# Nanobody substitutions at the interface with BolA

The target is the cell division protein BolA from Pseudomonadota.

Target sequence: MSVQSTIENKLNEALKPAFLEVVNESHQHAGHAHGSTDSHFKAVIVSSAFDGVGMVARHQHVYKILAEMMNNPIHALVLKTYTAEEWQKQQG

Starting nanobody, numbered sequentially like the target: QVQLVESGGGLVQAGGSLRLSCAASGRTFNIYFMGWFRQAPGKEREFVAVVLWDTDDTDYAHSVKGRFTISRDNAKNTVYLQMNSLKPEDTAVYYCAVLELTYFELLFKYWGQGTQVTVSS

The two are predicted to dock like this:
Amino acid sequence: MSVQSTIENKLNEALKPAFLEVVNESHQHAGHAHGSTDSHFKAVIVSSAFDGVGMVARHQHVYKILAEMMNNPIHALVLKTYTAEEWQKQQG
Amino acid sequence: QVQLVESGGGLVQAGGSLRLSCAASGRTFNIYFMGWFRQAPGKEREFVAVVLWDTDDTDYAHSVKGRFTISRDNAKNTVYLQMNSLKPEDTAVYYCAVLELTYFELLFKYWGQGTQVTVSS
């Protein structure tokens, strides 16, 4: 199972997202000391688990869900977190 | 080590405006969130506003939404809090804070000394 698929499975199980996109961006950081394979990811997460939850707490929660993967192998993770209402406004 | 220096506090009449600044110095490449908390006498410190450092995404406490705007200047490692339509209940010491990513945990580790904002009715 790939690192990306493992991230997707953990986030799907914990957050039951209405929309989830995980992108492996590691190749954009090749030549960086920590930027070889499966090191840099972006996640866009739309979930009702974020209803009434502030942005800091949302990010802390995602980091806890993925805690065992941080630095093994994830070096950097960029998060965009939305409720369904927030996501609707994004889509215009 | 991150050091935070707030400025811009003062006395203002209700309905007025103030702009707070917070400059971060020292080792600043691990900033994840930077923002503002406040503490009124006899109350617990409460969240006001935060900016996600790399994406410029922001969040606000419900009590200040629409009146306060947080912004940042990455070149100066500085955040600003524009406070409009000030109310007496906004009276507090305002603290700058940095949430740092250390050992892949997100924790508010660094706090400024605080700047007093007093809003007279």

All structures here are modelled, so every binding effect is a prediction rather than a measurement.

## CDR2 and CDR3 along the target's helices

The first design, T58L/D59K/L99W, ranks far lower than the starting nanobody, which remains the baseline. Binder Asp59 originally lies against target Met55 and hydrogen-bonds to its backbone, while binder Thr58 and Leu99 only graze the target. The variant cannot be placed reliably, but lysine plausibly fails to replace aspartate as a hydrogen-bond acceptor.

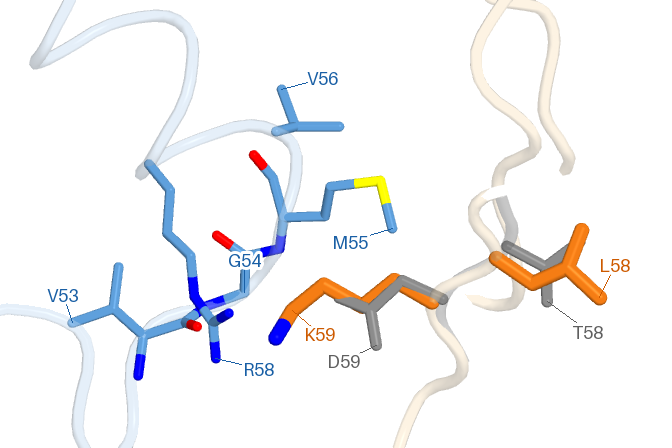
D59K and T58L, overlaid on the earlier pose near target Met55 and Val56, with old side chains gray, new ones orange and target residues blue. Only one of the repeated predictions is pictured each time, with dashes for its possible hydrogen bonds; some don't hold up in repeat predictions, and the text doesn't count them.

L99S/Y103G/F104G ranks higher and becomes the baseline. Binder Phe104 gives up its contact with target Met70 and Asn71, leaving a glycine that skims the surface, and neither Ser99 nor Gly103 holds a steady contact. Binder Tyr32 gains a hydrogen bond to target Tyr63. A less bulky, more flexible CDR3 may let neighbouring residues settle better.

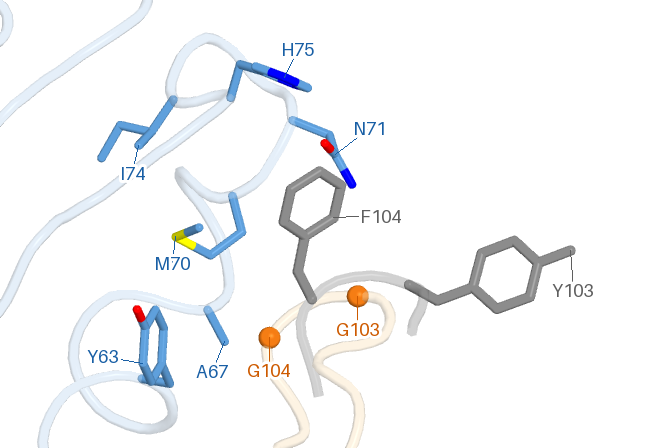
F104G and Y103G near target Tyr63, Met70 and Asn71.

With G103Y/G104Y/L106M, the modelled interaction gets weaker. The new tyrosines find little to touch, and binder Met106 keeps leucine's contacts with target Gln60 and Tyr63 but not His59. Binder Tyr32 and Leu101 lose interactions with target Tyr63, which gains elsewhere, including Tyr32 reaching the target's strand, apparently do not offset.

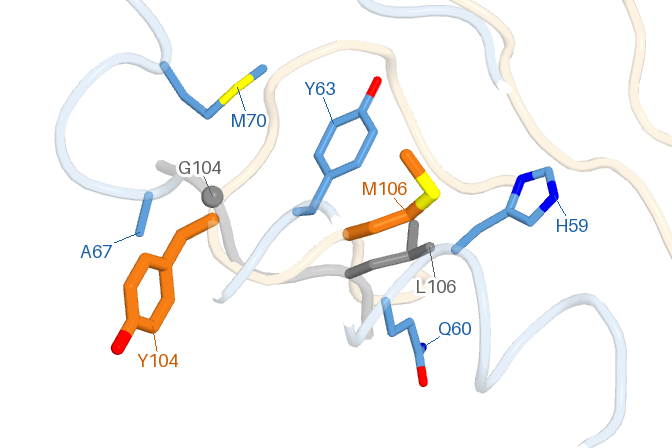
L106M and G104Y near target His59, Gln60 and Tyr63.

## The CDR loops around target Met55, His59 and Val78

Y32R/F33L/D59L is expected to be a much weaker binder. In the baseline, binder Tyr32 hydrogen-bonds to target His59 and Tyr63, Phe33 covers target Met55, Val56 and His59, and Asp59 bonds to the target backbone. With both rings and the carboxylate removed, no dependable pose emerges, and their separate contributions cannot be resolved.

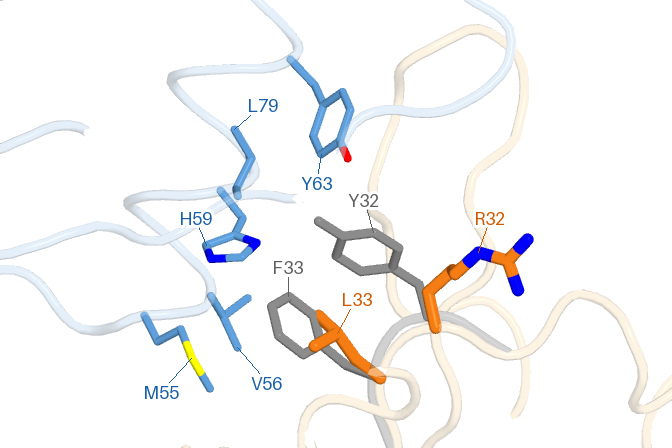
Y32R and F33L, overlaid on the earlier pose near target Met55, Val56, His59 and Tyr63.

The T55I/L106W design ranks far lower. Binder Ile55 adds contact with target Val78, but the salt bridge from binder Asp57 to target Lys80 disappears. Binder Trp106 retains the backbone hydrogen bond to target Gln60 yet trades His59 and Tyr63 for Val56, suggesting that the indole does not fit where leucine sits.

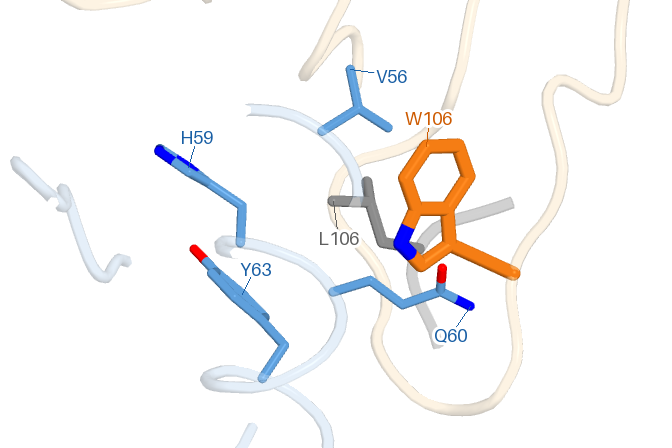
L106W beside target Val56, His59, Gln60 and Tyr63.

F33G/D59S/G104R greatly weakens the modelled interaction, and the complex has no trustworthy arrangement. Glycine removes the binder ring that covers target Met55 and Val56, and serine may be too short to reproduce aspartate's backbone hydrogen bond. These losses obscure any effect of the added arginine.

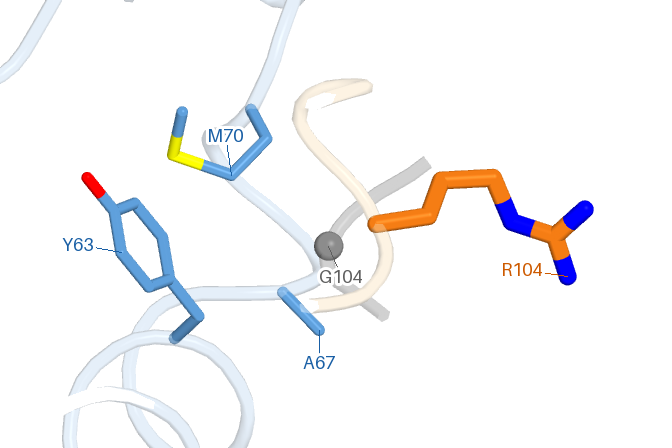
G104R, overlaid on the earlier pose near target Tyr63, Ala67 and Met70.

D54I alone ranks higher and is carried forward. Binder Asp54 has no persistent contact, whereas isoleucine lightly touches Val78 on the target's strand, and rests against it in later models. A nonpolar side chain probably suits this valine better than a carboxylate, which prefers to stay hydrated.

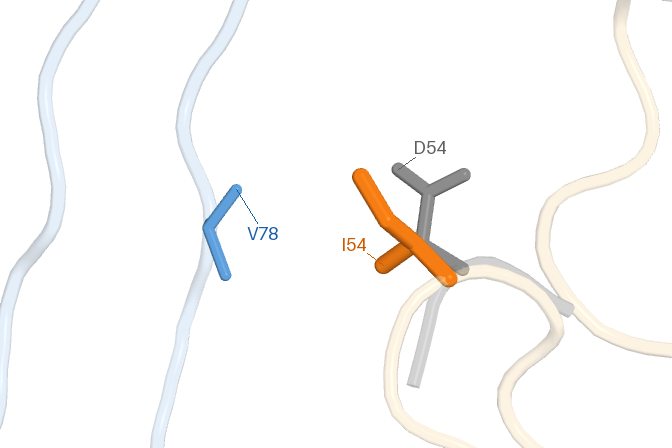
D54I beside target Val78.

## CDR3 and the edge of the target's strand

E100D/E105N is expected to be a stronger binder and becomes the baseline. Binder Asp100 makes no lasting contact, like the glutamate before it, and Asn105 only brushes target Gln60 and Tyr63. The larger changes lie elsewhere. Binder Asn30 hydrogen-bonds to target His75, Leu101 reaches target Ala76, and Tyr32 leaves target Tyr63 and bonds to the backbone of Leu79. Binder Leu52 lets go of target Met55. The shorter side chains and reduced charge may act indirectly, by seating the loops closer to the strand.

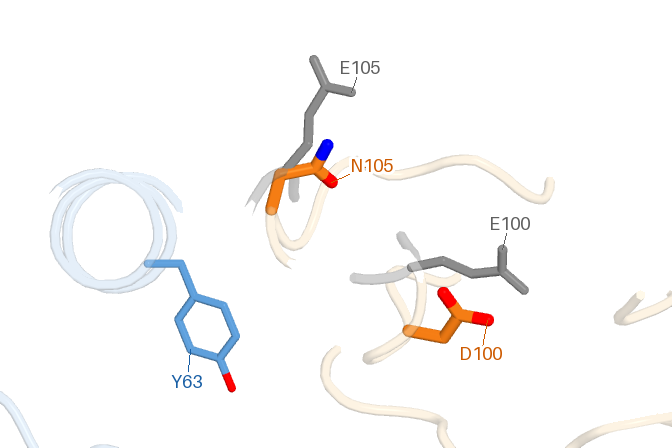
E105N and E100D near target Tyr63.

F33Y/D59H/L101I ranks far lower, and the pose shifts. Binder Tyr33 hydrogen-bonds to target His59 and Tyr63 but abandons Met55 and Val56, while binder Tyr32 loses target His59. The histidine at binder position 59 lacks aspartate's backbone bond, and Ile101 exchanges target Ala76 for Met70 and Asn71. New hydrogen bonds seem a poor trade for the original fit.

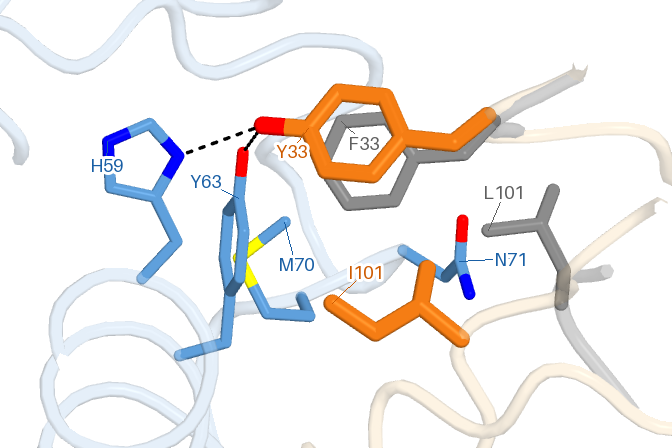
F33Y and L101I near target His59, Tyr63, Met70 and Asn71, with the old binder overlaid on the new pose.

The modelled interaction also gets much weaker with T55D/S99I/D100E. Binder Asp55 forms a salt bridge with target Lys80, Ile99 meets target Val56, and Glu100 stays uninvolved. However, binder Asn30, Tyr32 and Ile54 lose their holds on target His75, Leu79 and Val78, respectively. Attractive local contacts may therefore come at the expense of the wider interface.

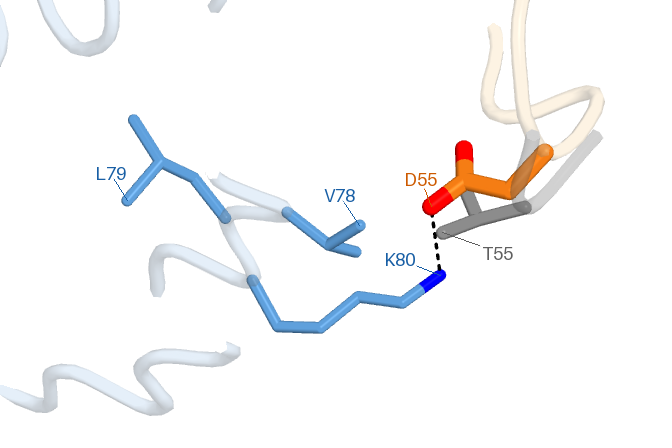
T55D beside target Val78, Leu79 and Lys80.

L106M/F108H ranks well below the baseline, by a large margin. Binder Met106 touches the same residues as leucine but lacks the backbone hydrogen bond to target Gln60. The more polar His108 does not maintain phenylalanine's contact with target Val56, probably leaving that hydrophobic side chain less covered. The binder's links to target His75, Ala76 and Leu79 also lapse.

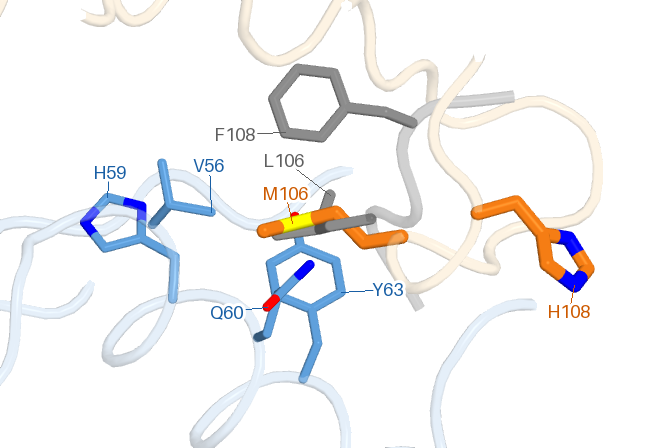
L106M and F108H near target Val56, His59, Gln60 and Tyr63.

I54L/G103L/L106I is expected to be a far weaker binder. Binder Leu54 and Ile106 preserve their predecessors' contacts, and Leu103 finds no stable partner, so the local contacts do not explain the result. Interactions with target His75, Ala76 and Leu79 again vanish, perhaps because altered branching or the loss of glycine reshapes the loops.

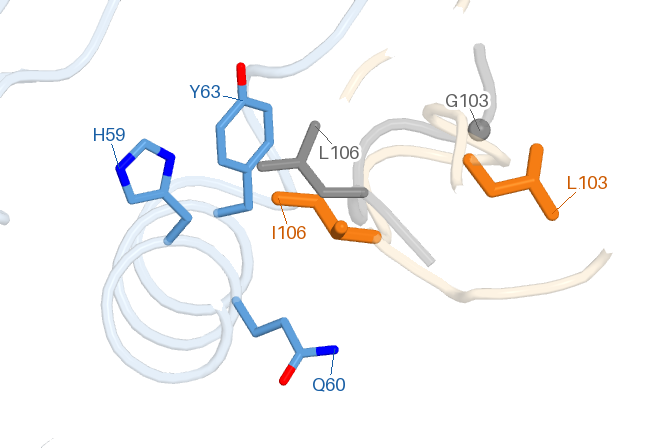
L106I and G103L near target His59, Gln60 and Tyr63.

## Side chains facing target Val56, His59 and Tyr63

Y32D/T55I ranks far lower. Binder Tyr32 spans target His59 and the Leu79 backbone, whereas the short aspartate reaches neither and only grazes target Tyr63. Binder Ile55 still lies against target Lys80, but the salt bridge from binder Asp57 is lost, as in the earlier design containing T55I. Threonine may help preserve that pairing.

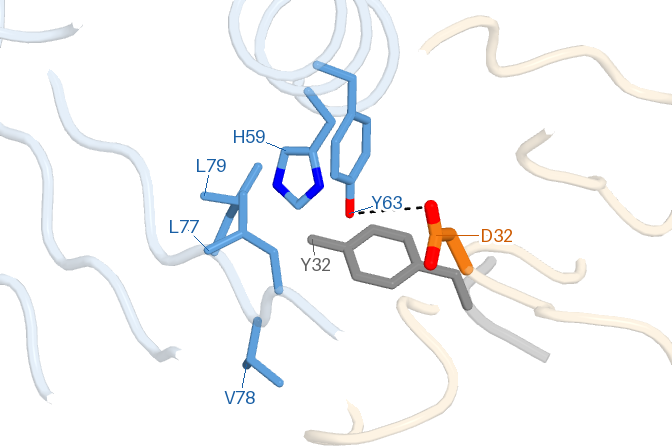
Y32D near target His59, Tyr63 and Leu79.

V50I/L106F/L107F makes the modelled interaction much weaker. Binder Ile50 stays against target Val56, and Phe107 remains as peripheral as the leucine it replaces. Binder Phe106, however, loses steady contact altogether, including the backbone bond to target Gln60. As with tryptophan, a rigid ring seems ill suited to this helical surface.

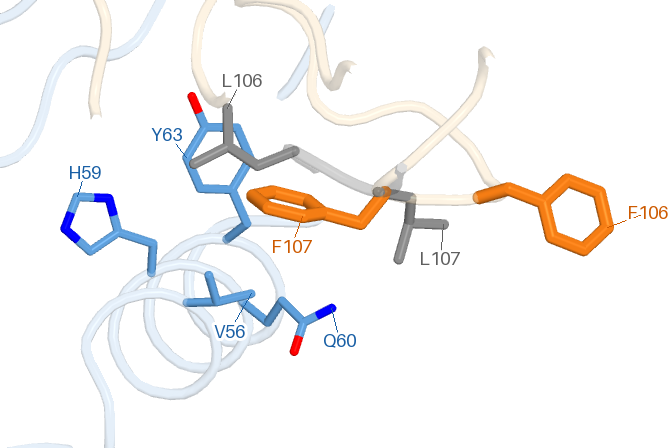
L106F and L107F near target His59, Gln60 and Tyr63, with the old binder overlaid on the new pose.

V50A/L101F/L106S likewise ranks far lower. Binder Ala50 and Ser106 appear too small, retaining only glancing contact with target Val56 and Tyr63, respectively. Binder Phe101 reaches target Val78 and makes backbone hydrogen bonds to Tyr63 and Leu77, but binder Ile54 and Thr55 come away from the strand.

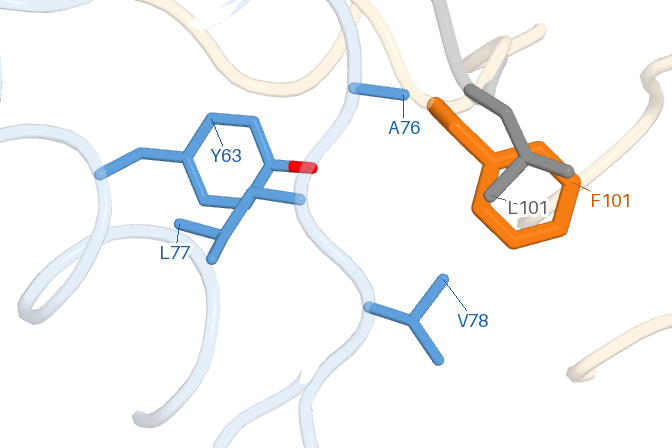
L101F near target Tyr63, Ala76, Leu77 and Val78, with the old binder overlaid on the new pose.

F33I on its own is expected to give a much weaker binder. Isoleucine keeps contact with target Val56 but not Met55 or His59, and binder Asn30 loses its bond to target His75. This isolated substitution suggests that hydrophobicity is insufficient here, and that the breadth of the phenyl ring matters.

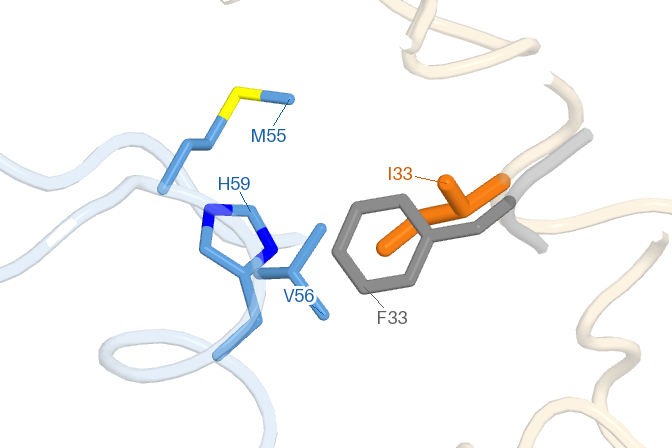
F33I beside target Met55, Val56 and His59.

Y32W/D59Q/L101Y ranks far lower, with no reliable placement on the target. Binder Trp32 lacks the hydroxyl likely used in tyrosine's hydrogen bonding, Gln59 lengthens and neutralizes the side chain beside target Met55, and Tyr101 adds bulk between target Tyr63 and Ala76. Any of these could disturb the fit.

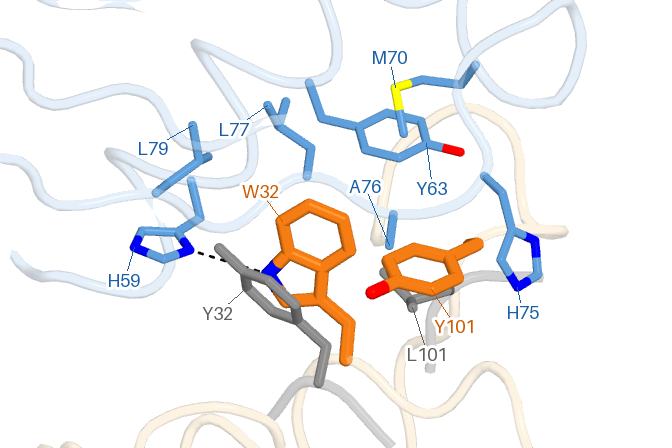
Y32W and L101Y, overlaid on the earlier pose near target His59, Tyr63, Ala76 and Leu79.

## The interface as a whole

The best design carries D54I/L99S/E100D/Y103G/F104G/E105N. It ranks far higher than the starting nanobody, and its interface is predicted with confidence.

Final sequence: QVQLVESGGGLVQAGGSLRLSCAASGRTFNIYFMGWFRQAPGKEREFVAVVLWITDDTDYAHSVKGRFTISRDNAKNTVYLQMNSLKPEDTAVYYCAVSDLTGGNLLFKYWGQGTQVTVSS

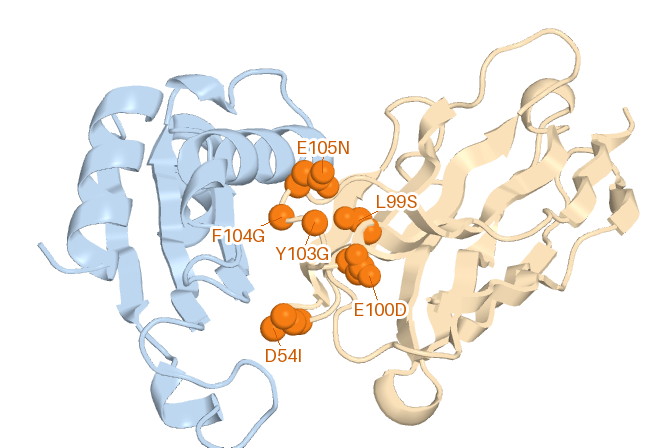
The final complex, with the target pale blue, the binder pale orange and side chains that differ from the start shown as orange spheres.

On the target's helical face, the predictions favor hydrophobic cover of the right shape: binder Phe33 across target Met55, Val56 and His59, binder Val50 and Phe108 against target Val56, and binder Leu106 along target His59, Gln60 and Tyr63. Binder Asp59 adds a hydrogen bond to the target's Met55 backbone. Every design replacing Asp59 or Leu106 ranks lower, although each contains other substitutions too.

Toward the strand, they favor a nonpolar Ile54 beside target Val78, Leu101 between target Tyr63 and Ala76, and Thr55 with an acidic Asp57 at target Lys80. Binder Tyr32 links target His59 to the Leu79 backbone, and binder Asn30 supplies a polar partner for target His75.

Elsewhere in CDR3, the predictions favor small or short side chains at binder positions 99, 100 and 103 to 105. They argue against restoring bulk there, replacing the phenyl ring at 33, placing aromatics at 106, and gaining a local contact at the cost of those along the strand.